# Fitting a minibinder to N-acetylmannosamine kinase

A site that mixes hydrocarbon, exposed backbone and charged side chains poses a chemical problem. Covering a nonpolar patch frees water, but covering a polar group takes its water away and calls for a replacement partner. Each binder side chain has to suit its own neighborhood while still fitting the fold that holds it.

The target here is N-acetylmannosamine kinase from Streptococcus, possibly just one domain of it. The binder has 67 residues and presents a helix and several strands. All structures and changes in binding below are predictions, not measurements.

Target sequence: MSELLAHPELENAACAVIGTGIGGALIVNGRLHRGRHGLGGEFGYMLLSEPAESLGNWSLLASTGSLVRSVQASTGSSDWNGRKIYQAAAAGDEICQAAIGEMNRQLAKGLLNIQYLFDPDRISLGGSISQNPDFIKGVQEAVAAYVDRYEEYTLAPKIAACTYQAEANLYGALVNWLQEEEQWPHFQA

Starting binder: GKTTMKKKIPVEVSMFLIVLLMREFPDYTVGQNEKGYFVVTIRNGNKTVTLEQISKDTALLTLEKEN

In silico complex, binder last:
């Protein structure tokens, strides 16, 4: 009995941090997948389109940075951030609604690619934008629309959000501590 | 001696921390524990942060400082 230790279920998971660009990580069979050159999980580099004038990778098309740039260009105003865009869309602003729709469409393409290349148990989204339940719902709806439209895609990814406050507070505290702060990090927030 | 602080966090939070910390701190190792779960250790000077999956849903965050 003692010679046969329990073998834990190995995790298969992907995450994407949606911010100025997109970062990611991939766990396959309990291991963080790094690849030969350390590029495992670099989902922001996925090419999604080949426009004549510009690179169309996931970071450039589907990030919070991309959303903000799109609205700034459409309105001629630099007074935008992700929170303001979602507030304006909820209040009926059609430019902000269209920009969010386009971001969700590009996110969904990358999420489907991750699902069909790696088949993780779920895909988790981070970054400050993930605190907005409208963001998560919109992304889930965009993925479902692709699955409904294209008969070849029979499995929709399970999309979940990580709580931003826990992620942001803890990351900041760890960075401060690692960089020679005398106090232990404050984890109670 | 060694000063140590430990905290249990969700596996999802640990994955996001791994993404963010490894980009900021290049001195790290990636491995597995005896149960086959991931272990990631990030180092800066005399300090280490370890993120170890201990169950399906839970990771252990360990902060260590060599005095």
């Amino acid at each position: 009995m003692s010679e046969l230790l329990a073998h834990p279920e190995l995790e298969n998971a992907a995450c994407a941090v949606i911010g100025t660009g997109i970062g990611g990580a991939l766990i396959v069979n309990g291991r963080l997948h790094r690849g030969r050159h350390g590029l495992g999980g670099e989902f922001g580099y996925m090419l999604l389109s080949e426009p004549a004038e510009s690179l169309g990778n996931w970071s450039l098309l589907a990030s919070t940075g991309s959303l903000v740039r799109s609205v700034q260009a459409s309105t001629g105003s630099s007074d935008w951030n992700g929170r303001k865009i979602y507030q304006a869309a909820a209040a009926g602003d059609e430019i902000c609604q269209a920009a969010i729709g386009e971001m969700n469409r590009q996110l969904a393409k990358g999420l489907l690619n991750i699902q069909y290349l790696f088949d993780p148990d779920r895909i988790s989204l981070g970054g400050s934008i993930s605190q907005n339940p409208d963001f998560i719902k919109g992304v889930q709806e965009a993925v479902a629309a692709y699955v409904d439209r294209y008969e070849e895609y029979t499995l929709a990814p399970k999309i979940a959000a990580c709580t931003y406050q826990a992620e942001a507070n803890l990351y900041g505290a760890l960075v401060n501590w690692l960089q020679e702060e005398e106090q232990w990090p404050h984890f109670q927030a | 001696g060694k000063t140590t602080m430990k905290k249990k966090i969700p596996v999802e939070v640990s994955m996001f921390l791994i993404v963010l910390l490894m980009r900021e701190f290049p001195d790290y190792t990636v491995g597995q524990n005896e149960k086959g779960y991931f272990v990631v250790t990030i180092r800066n000077g005399n300090k280490t942060v370890t993120l170890e999956q201990i169950s399906k849903d839970t990771a252990l965050l360990t902060l260590e400082k060599e005095n």

Each trial makes one swap in the template, the best design so far, and is compared with it.

## L17Q

What happens when glutamine replaces Leu17 in the binder's helix?

Result: The design ranks far worse and is dropped. Leu17 lies against target Leu170, Tyr171 and Leu174, a largely nonpolar helical face. With glutamine, no reliable binding arrangement is predicted, so there are no new contacts to inspect. A polar amide probably pays too much to shed its water here.

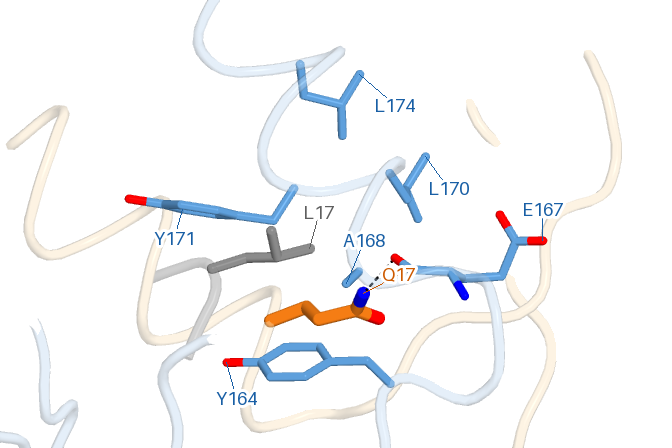
L17Q near target Leu170, Tyr171 and Leu174, with the old side chain gray, the new one orange and target residues blue. Each close-up shows one of several predicted models, with close polar atoms joined by dashes; the description keeps to bonds found in a majority of the models.

## M15L

How does leucine fare in place of the binder's helical Met15?

Result: It ranks better, and M15L enters the template. Methionine touches target Ala13, Ala14, Cys15 and Ile27. Leucine keeps Ile27 and trades the others for target Leu10, which binder Val11 now also reaches. Being less flexible, leucine may give up less freedom on settling against this surface.

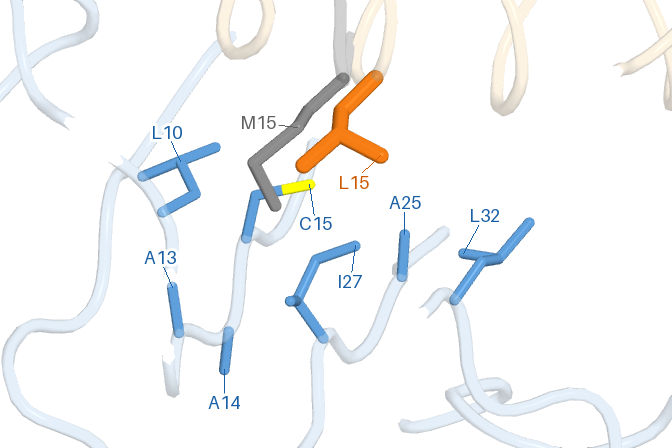
M15L near target Leu10, Ala13, Ala14, Cys15 and Ile27.

## F38L

What does leucine do at Phe38, in the binder's third strand?

Result: This swap ranks far worse, leaving the template unchanged. Both side chains touch target Leu32, but binder Glu12 loses its hydrogen bond to target Ser124 and binder Val30 leaves target Arg34. These distant changes hint that the ring helps position the binder as a whole.

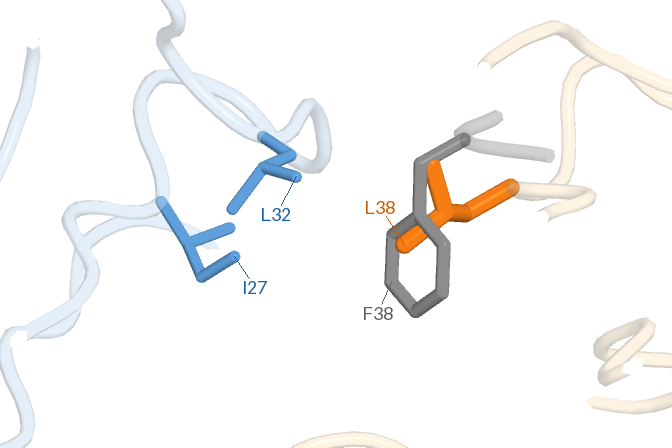
F38L near target Ile27 and Leu32.

## G36Y

In the same strand, what follows from exchanging Gly36 for tyrosine?

Result: The variant ranks worse and is set aside. Glycine's backbone hydrogen bond to target Arg31 gives way to a ring contact with target Leu10. Binder Glu12 also loses its salt bridge to target Arg122 and its hydrogen bond to Ser124. The bulky ring seems to make room for itself at the expense of these polar links.

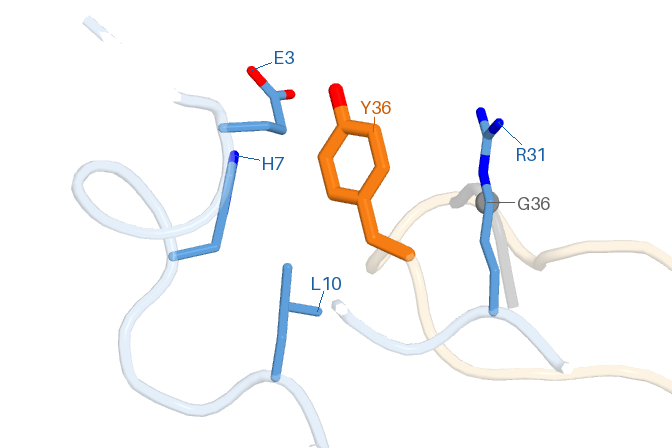
G36Y near target His7, Leu10 and Arg31.

## M22E

What is the effect of glutamate at Met22 in the binder's helix?

Result: The design ranks better, so M22E is carried forward. Methionine only grazes target Arg34, whereas glutamate forms a salt bridge with it. Binder Glu24 also gains a hydrogen bond to target Gln179. The likely lesson is that a loosely used nonpolar position can do more by complementing a nearby charge.

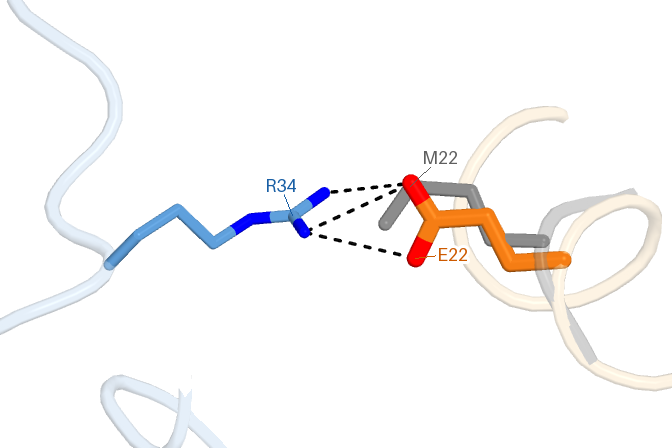
M22E beside target Arg34.

## L21W

How does tryptophan compare with the neighboring Leu21 on the binder's helix?

Result: Tryptophan ranks far worse and is not kept. It touches target Tyr171 and Leu174, just as leucine does. Meanwhile, the hydrogen bonds from binder Glu24 and Gly36 disappear, and binder Glu22 comes close to the like charge of target Glu42. The double ring probably displaces its surroundings.

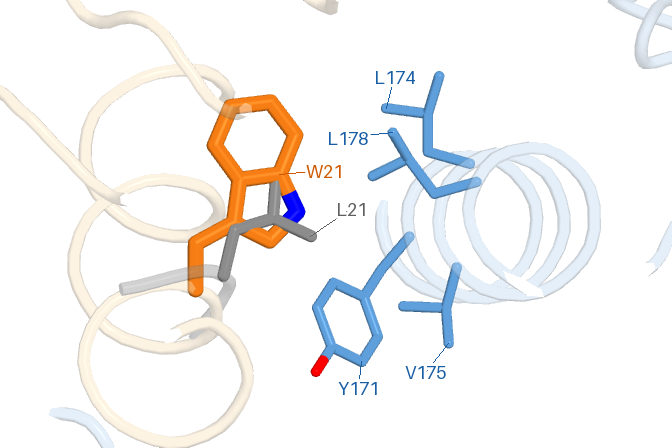
L21W near target Tyr171, Leu174, Val175 and Leu178.

## F38Y

What comes of giving binder Phe38 a hydroxyl group?

Result: Tyrosine ranks about the same, and the template keeps phenylalanine. In the current template, Phe38 touches target Ile27 and Leu32; tyrosine retains only Leu32, and binder Lys56 loses contact with target Glu9 and Leu10. Set beside F38L, this suggests that the ring matters more than any one of those contacts.

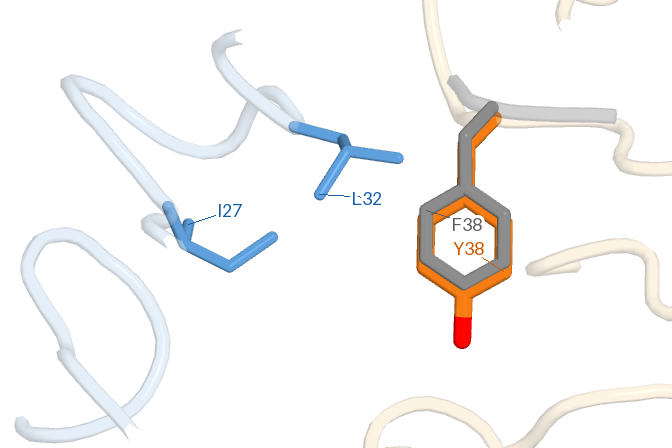
F38Y near target Ile27 and Leu32.

## K47E

What if the charge of Lys47, in the binder's fourth strand, is reversed?

Result: The reversal ranks far worse and is discarded. Lysine rests on target Trp177 and Leu178 and donates hydrogen bonds to the backbone of Trp177 and Glu181. Glutamate keeps the packing but cannot donate those bonds, and it brings a negative charge close to target Glu181. Binder Lys65 also loses its salt bridge to target Glu182. This acidic end of a target helix appears to favor a positive partner.

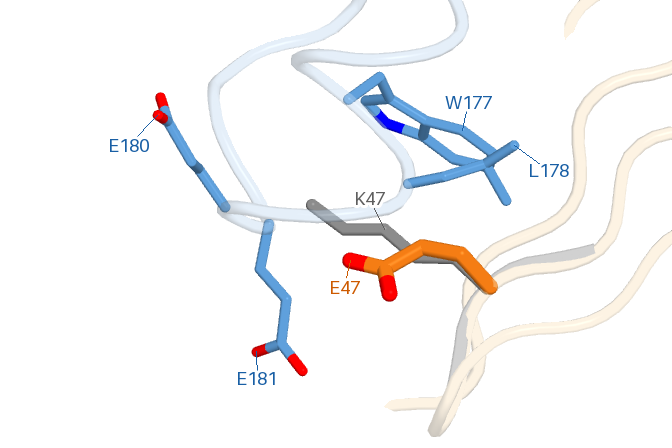
K47E near target Trp177, Leu178, Glu180 and Glu181.

## F25W

How does tryptophan perform at Phe25, in the loop after the binder's helix?

Result: It ranks far worse, so phenylalanine stays. Either ring lies against target Val175, Leu178 and Gln179, and the visible cost is the hydrogen bond from binder Glu24 to target Gln179. Crowding is plausible, but the contacts do not explain so large a drop.

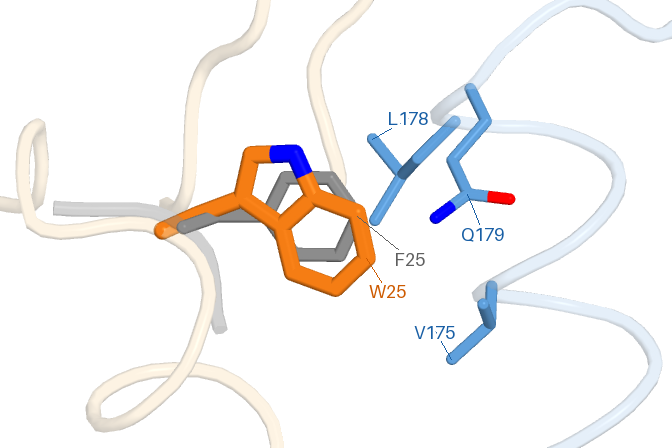
F25W near target Val175, Leu178 and Gln179.

## L63F

What changes when phenylalanine replaces Leu63 in the binder's fifth strand?

Result: The swap ranks worse and is left behind. Leucine nestles among target Leu174, Trp177, Trp184, Pro185 and Phe187. Phenylalanine keeps Leu174 and Trp177 but loses the rest, which lie on the target's terminal loop. A flat ring may keep that loop from closing in, so a bigger side chain can end up touching less.

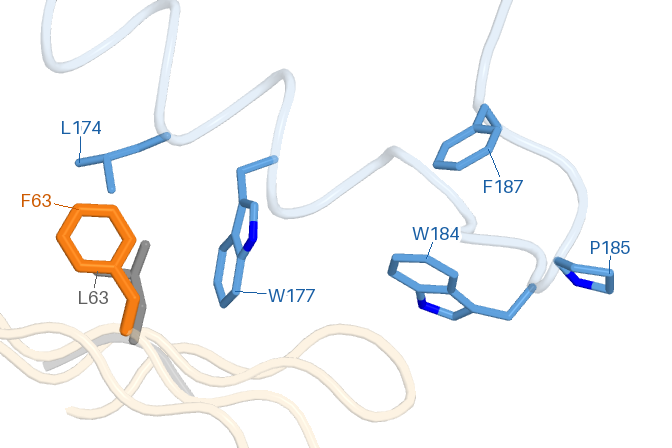
L63F near target Leu174, Trp177, Trp184, Pro185 and Phe187.

## G36S

Where does serine at binder Gly36 leave the design?

Result: It ranks about level with the template, which retains glycine. Serine preserves the backbone hydrogen bond to target Arg31 and adds some packing against it, while binder Lys56 loses a backbone bond to target Leu10. Together with G36Y, this suggests room for a small side chain, though with no clear reward.

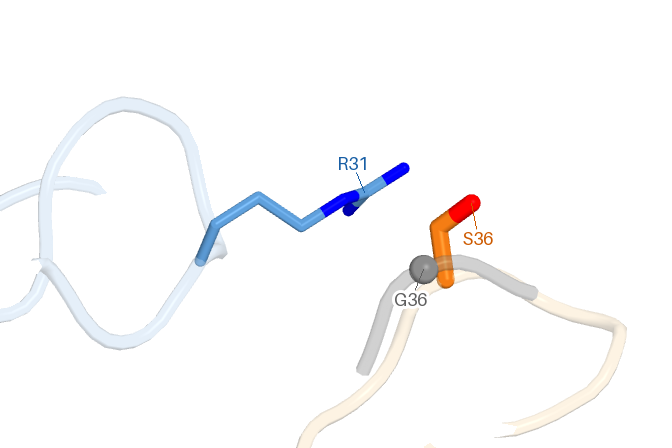
G36S beside target Arg31.

## F16E

What does glutamate bring in place of Phe16 in the binder's helix?

Result: This design ranks better and becomes the template. Phenylalanine covers target Cys15, Val17, Ser124, Leu125, Gly126 and Cys162. Glutamate keeps only Gly126 and Cys162, but forms hydrogen bonds to target Thr163 and the backbone of Gly127. Binder Glu12 also gains a hydrogen bond to target His7. Satisfying the polar groups here apparently outweighs the ring's broader coverage.

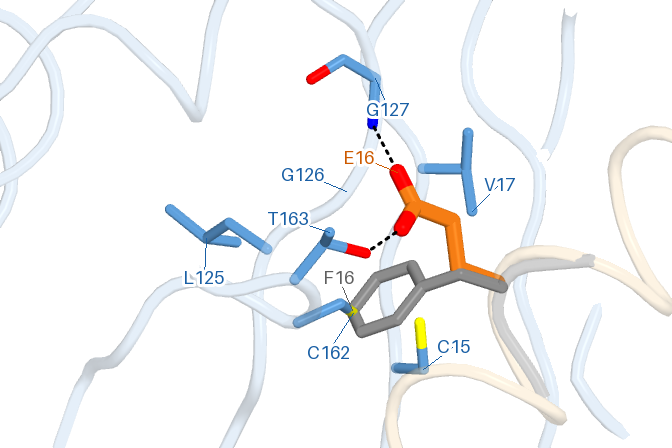
F16E near target Cys15, Val17, Gly126, Gly127, Cys162 and Thr163.

## L20R

How does arginine do at Leu20 on the binder's helix?

Result: The ranking is essentially unchanged, and leucine remains. Both residues lie against target Val17 and Tyr171, although binder Glu12 loses its contacts with target His7 and Leu10 in the variant. Arginine's hydrocarbon stem can probably stand in for leucine while its charged tip stays near water.

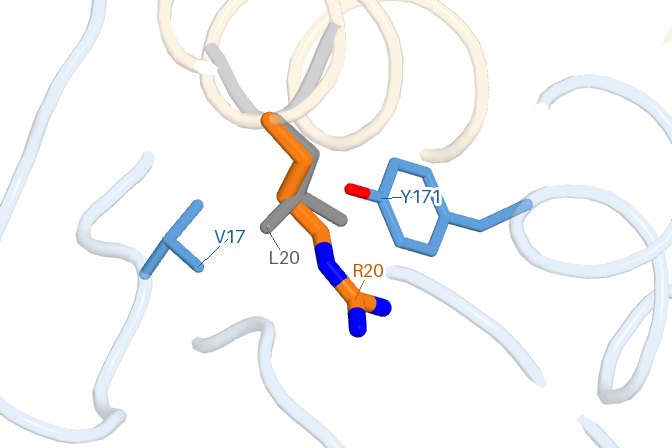
L20R near target Val17 and Tyr171.

## F38M

What happens with methionine at binder Phe38?

Result: The design ranks far worse, and Phe38 is retained. Methionine keeps target Ile27 and Leu32 and even adds a backbone hydrogen bond with target Gly30. Binder Glu12 loses target His7 and Leu10, but that also happens with L20R at no evident cost, so the contacts leave the drop unexplained. Across the swaps at this position, only an aromatic residue holds the ranking, perhaps because a rigid ring supports the binder's shape.

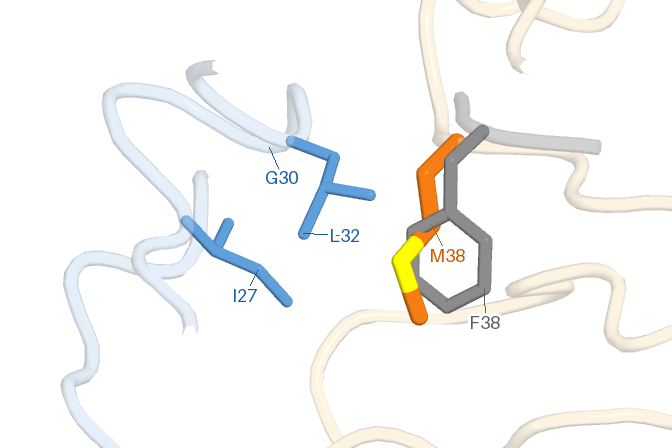
F38M near target Ile27, Gly30 and Leu32.

## L21F

How does phenylalanine fare at binder Leu21?

Result: It ranks worse and is not adopted. The ring keeps target Tyr171 and Leu174 and reaches Leu178, while binder Leu20 and Glu24 gain hydrogen bonds to target Tyr171. Yet binder Gly36 loses its bond to target Arg31, as with L21W. The penalty grows from phenylalanine to tryptophan, which points to a size limit despite the added contacts.

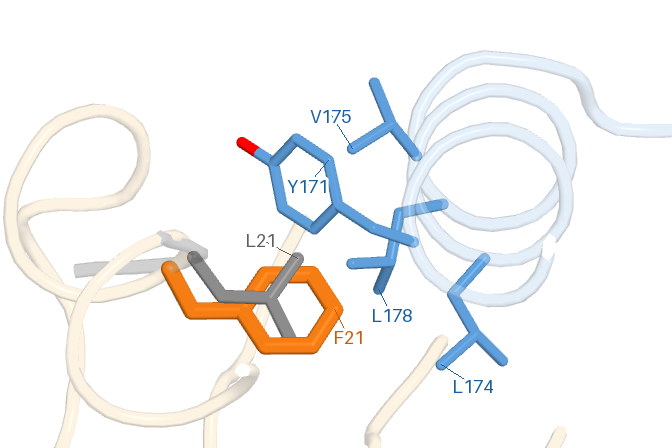
L21F near target Tyr171, Leu174, Val175 and Leu178.

## L20V

What is the effect of valine at binder Leu20?

Result: Valine ranks far worse, and the template stands. Leucine spans target Val17 and Tyr171, whereas valine loses Tyr171 and scarcely reaches Val17. Since arginine is tolerated, length seems to count for more than being wholly nonpolar. Valine's branching next to the backbone also suits a helix less well.

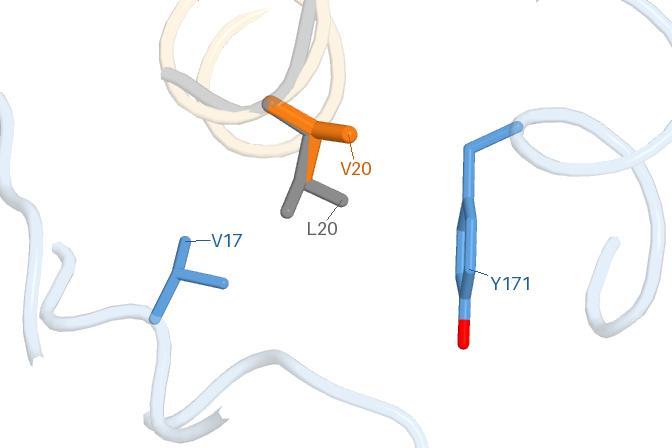
L20V near target Val17 and Tyr171.

## The best design

The best design carries M15L+M22E+F16E. It ranks far better than the start, and its interface is predicted with confidence.

Final binder: GKTTMKKKIPVEVSLELIVLLEREFPDYTVGQNEKGYFVVTIRNGNKTVTLEQISKDTALLTLEKEN

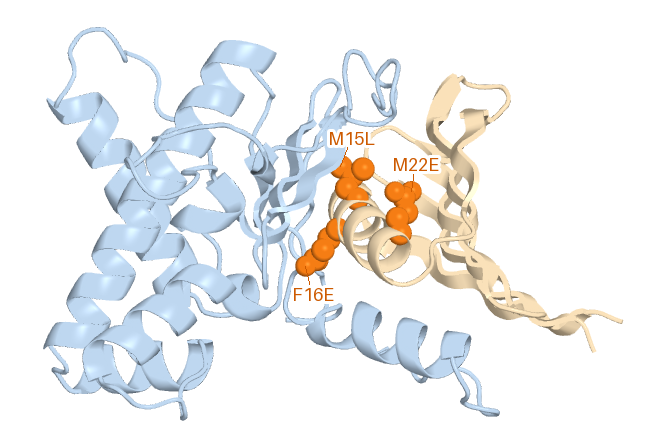
The whole final complex, with the target pale blue, the binder pale orange and the side chains that differ from the start as orange spheres.

## What this target wants from a binder

The predictions favor a closely fitted nonpolar core. Binder Leu17, Leu21, Phe25 and Leu63 cover the target helix running through Leu170, Tyr171, Leu174, Trp177 and Leu178, with Leu63 also meeting the terminal loop. Leucine is preferred to methionine at binder position 15, beside target Ile27. Position 20 calls for enough length to reach target Val17 and Tyr171, position 38 for an aromatic ring near target Leu32, and position 36 for a small residue that keeps the backbone bond to target Arg31.

Around that core, the predictions favor polar groups with specific partners: binder Glu16 for target Gly127 and Thr163, binder Glu22 for target Arg34, and binder Lys47 for the backbone of target Trp177 and Glu181. Binder Glu12 also pairs with target Arg122 and Ser124 in the model, though no swap tests it directly.

The changes to avoid, as predicted, are a polar amide at binder position 17, a short side chain at 20, an acid at 47, loss of the ring at 38, and bulkier aromatic replacements at 21, 25, 36 or 63.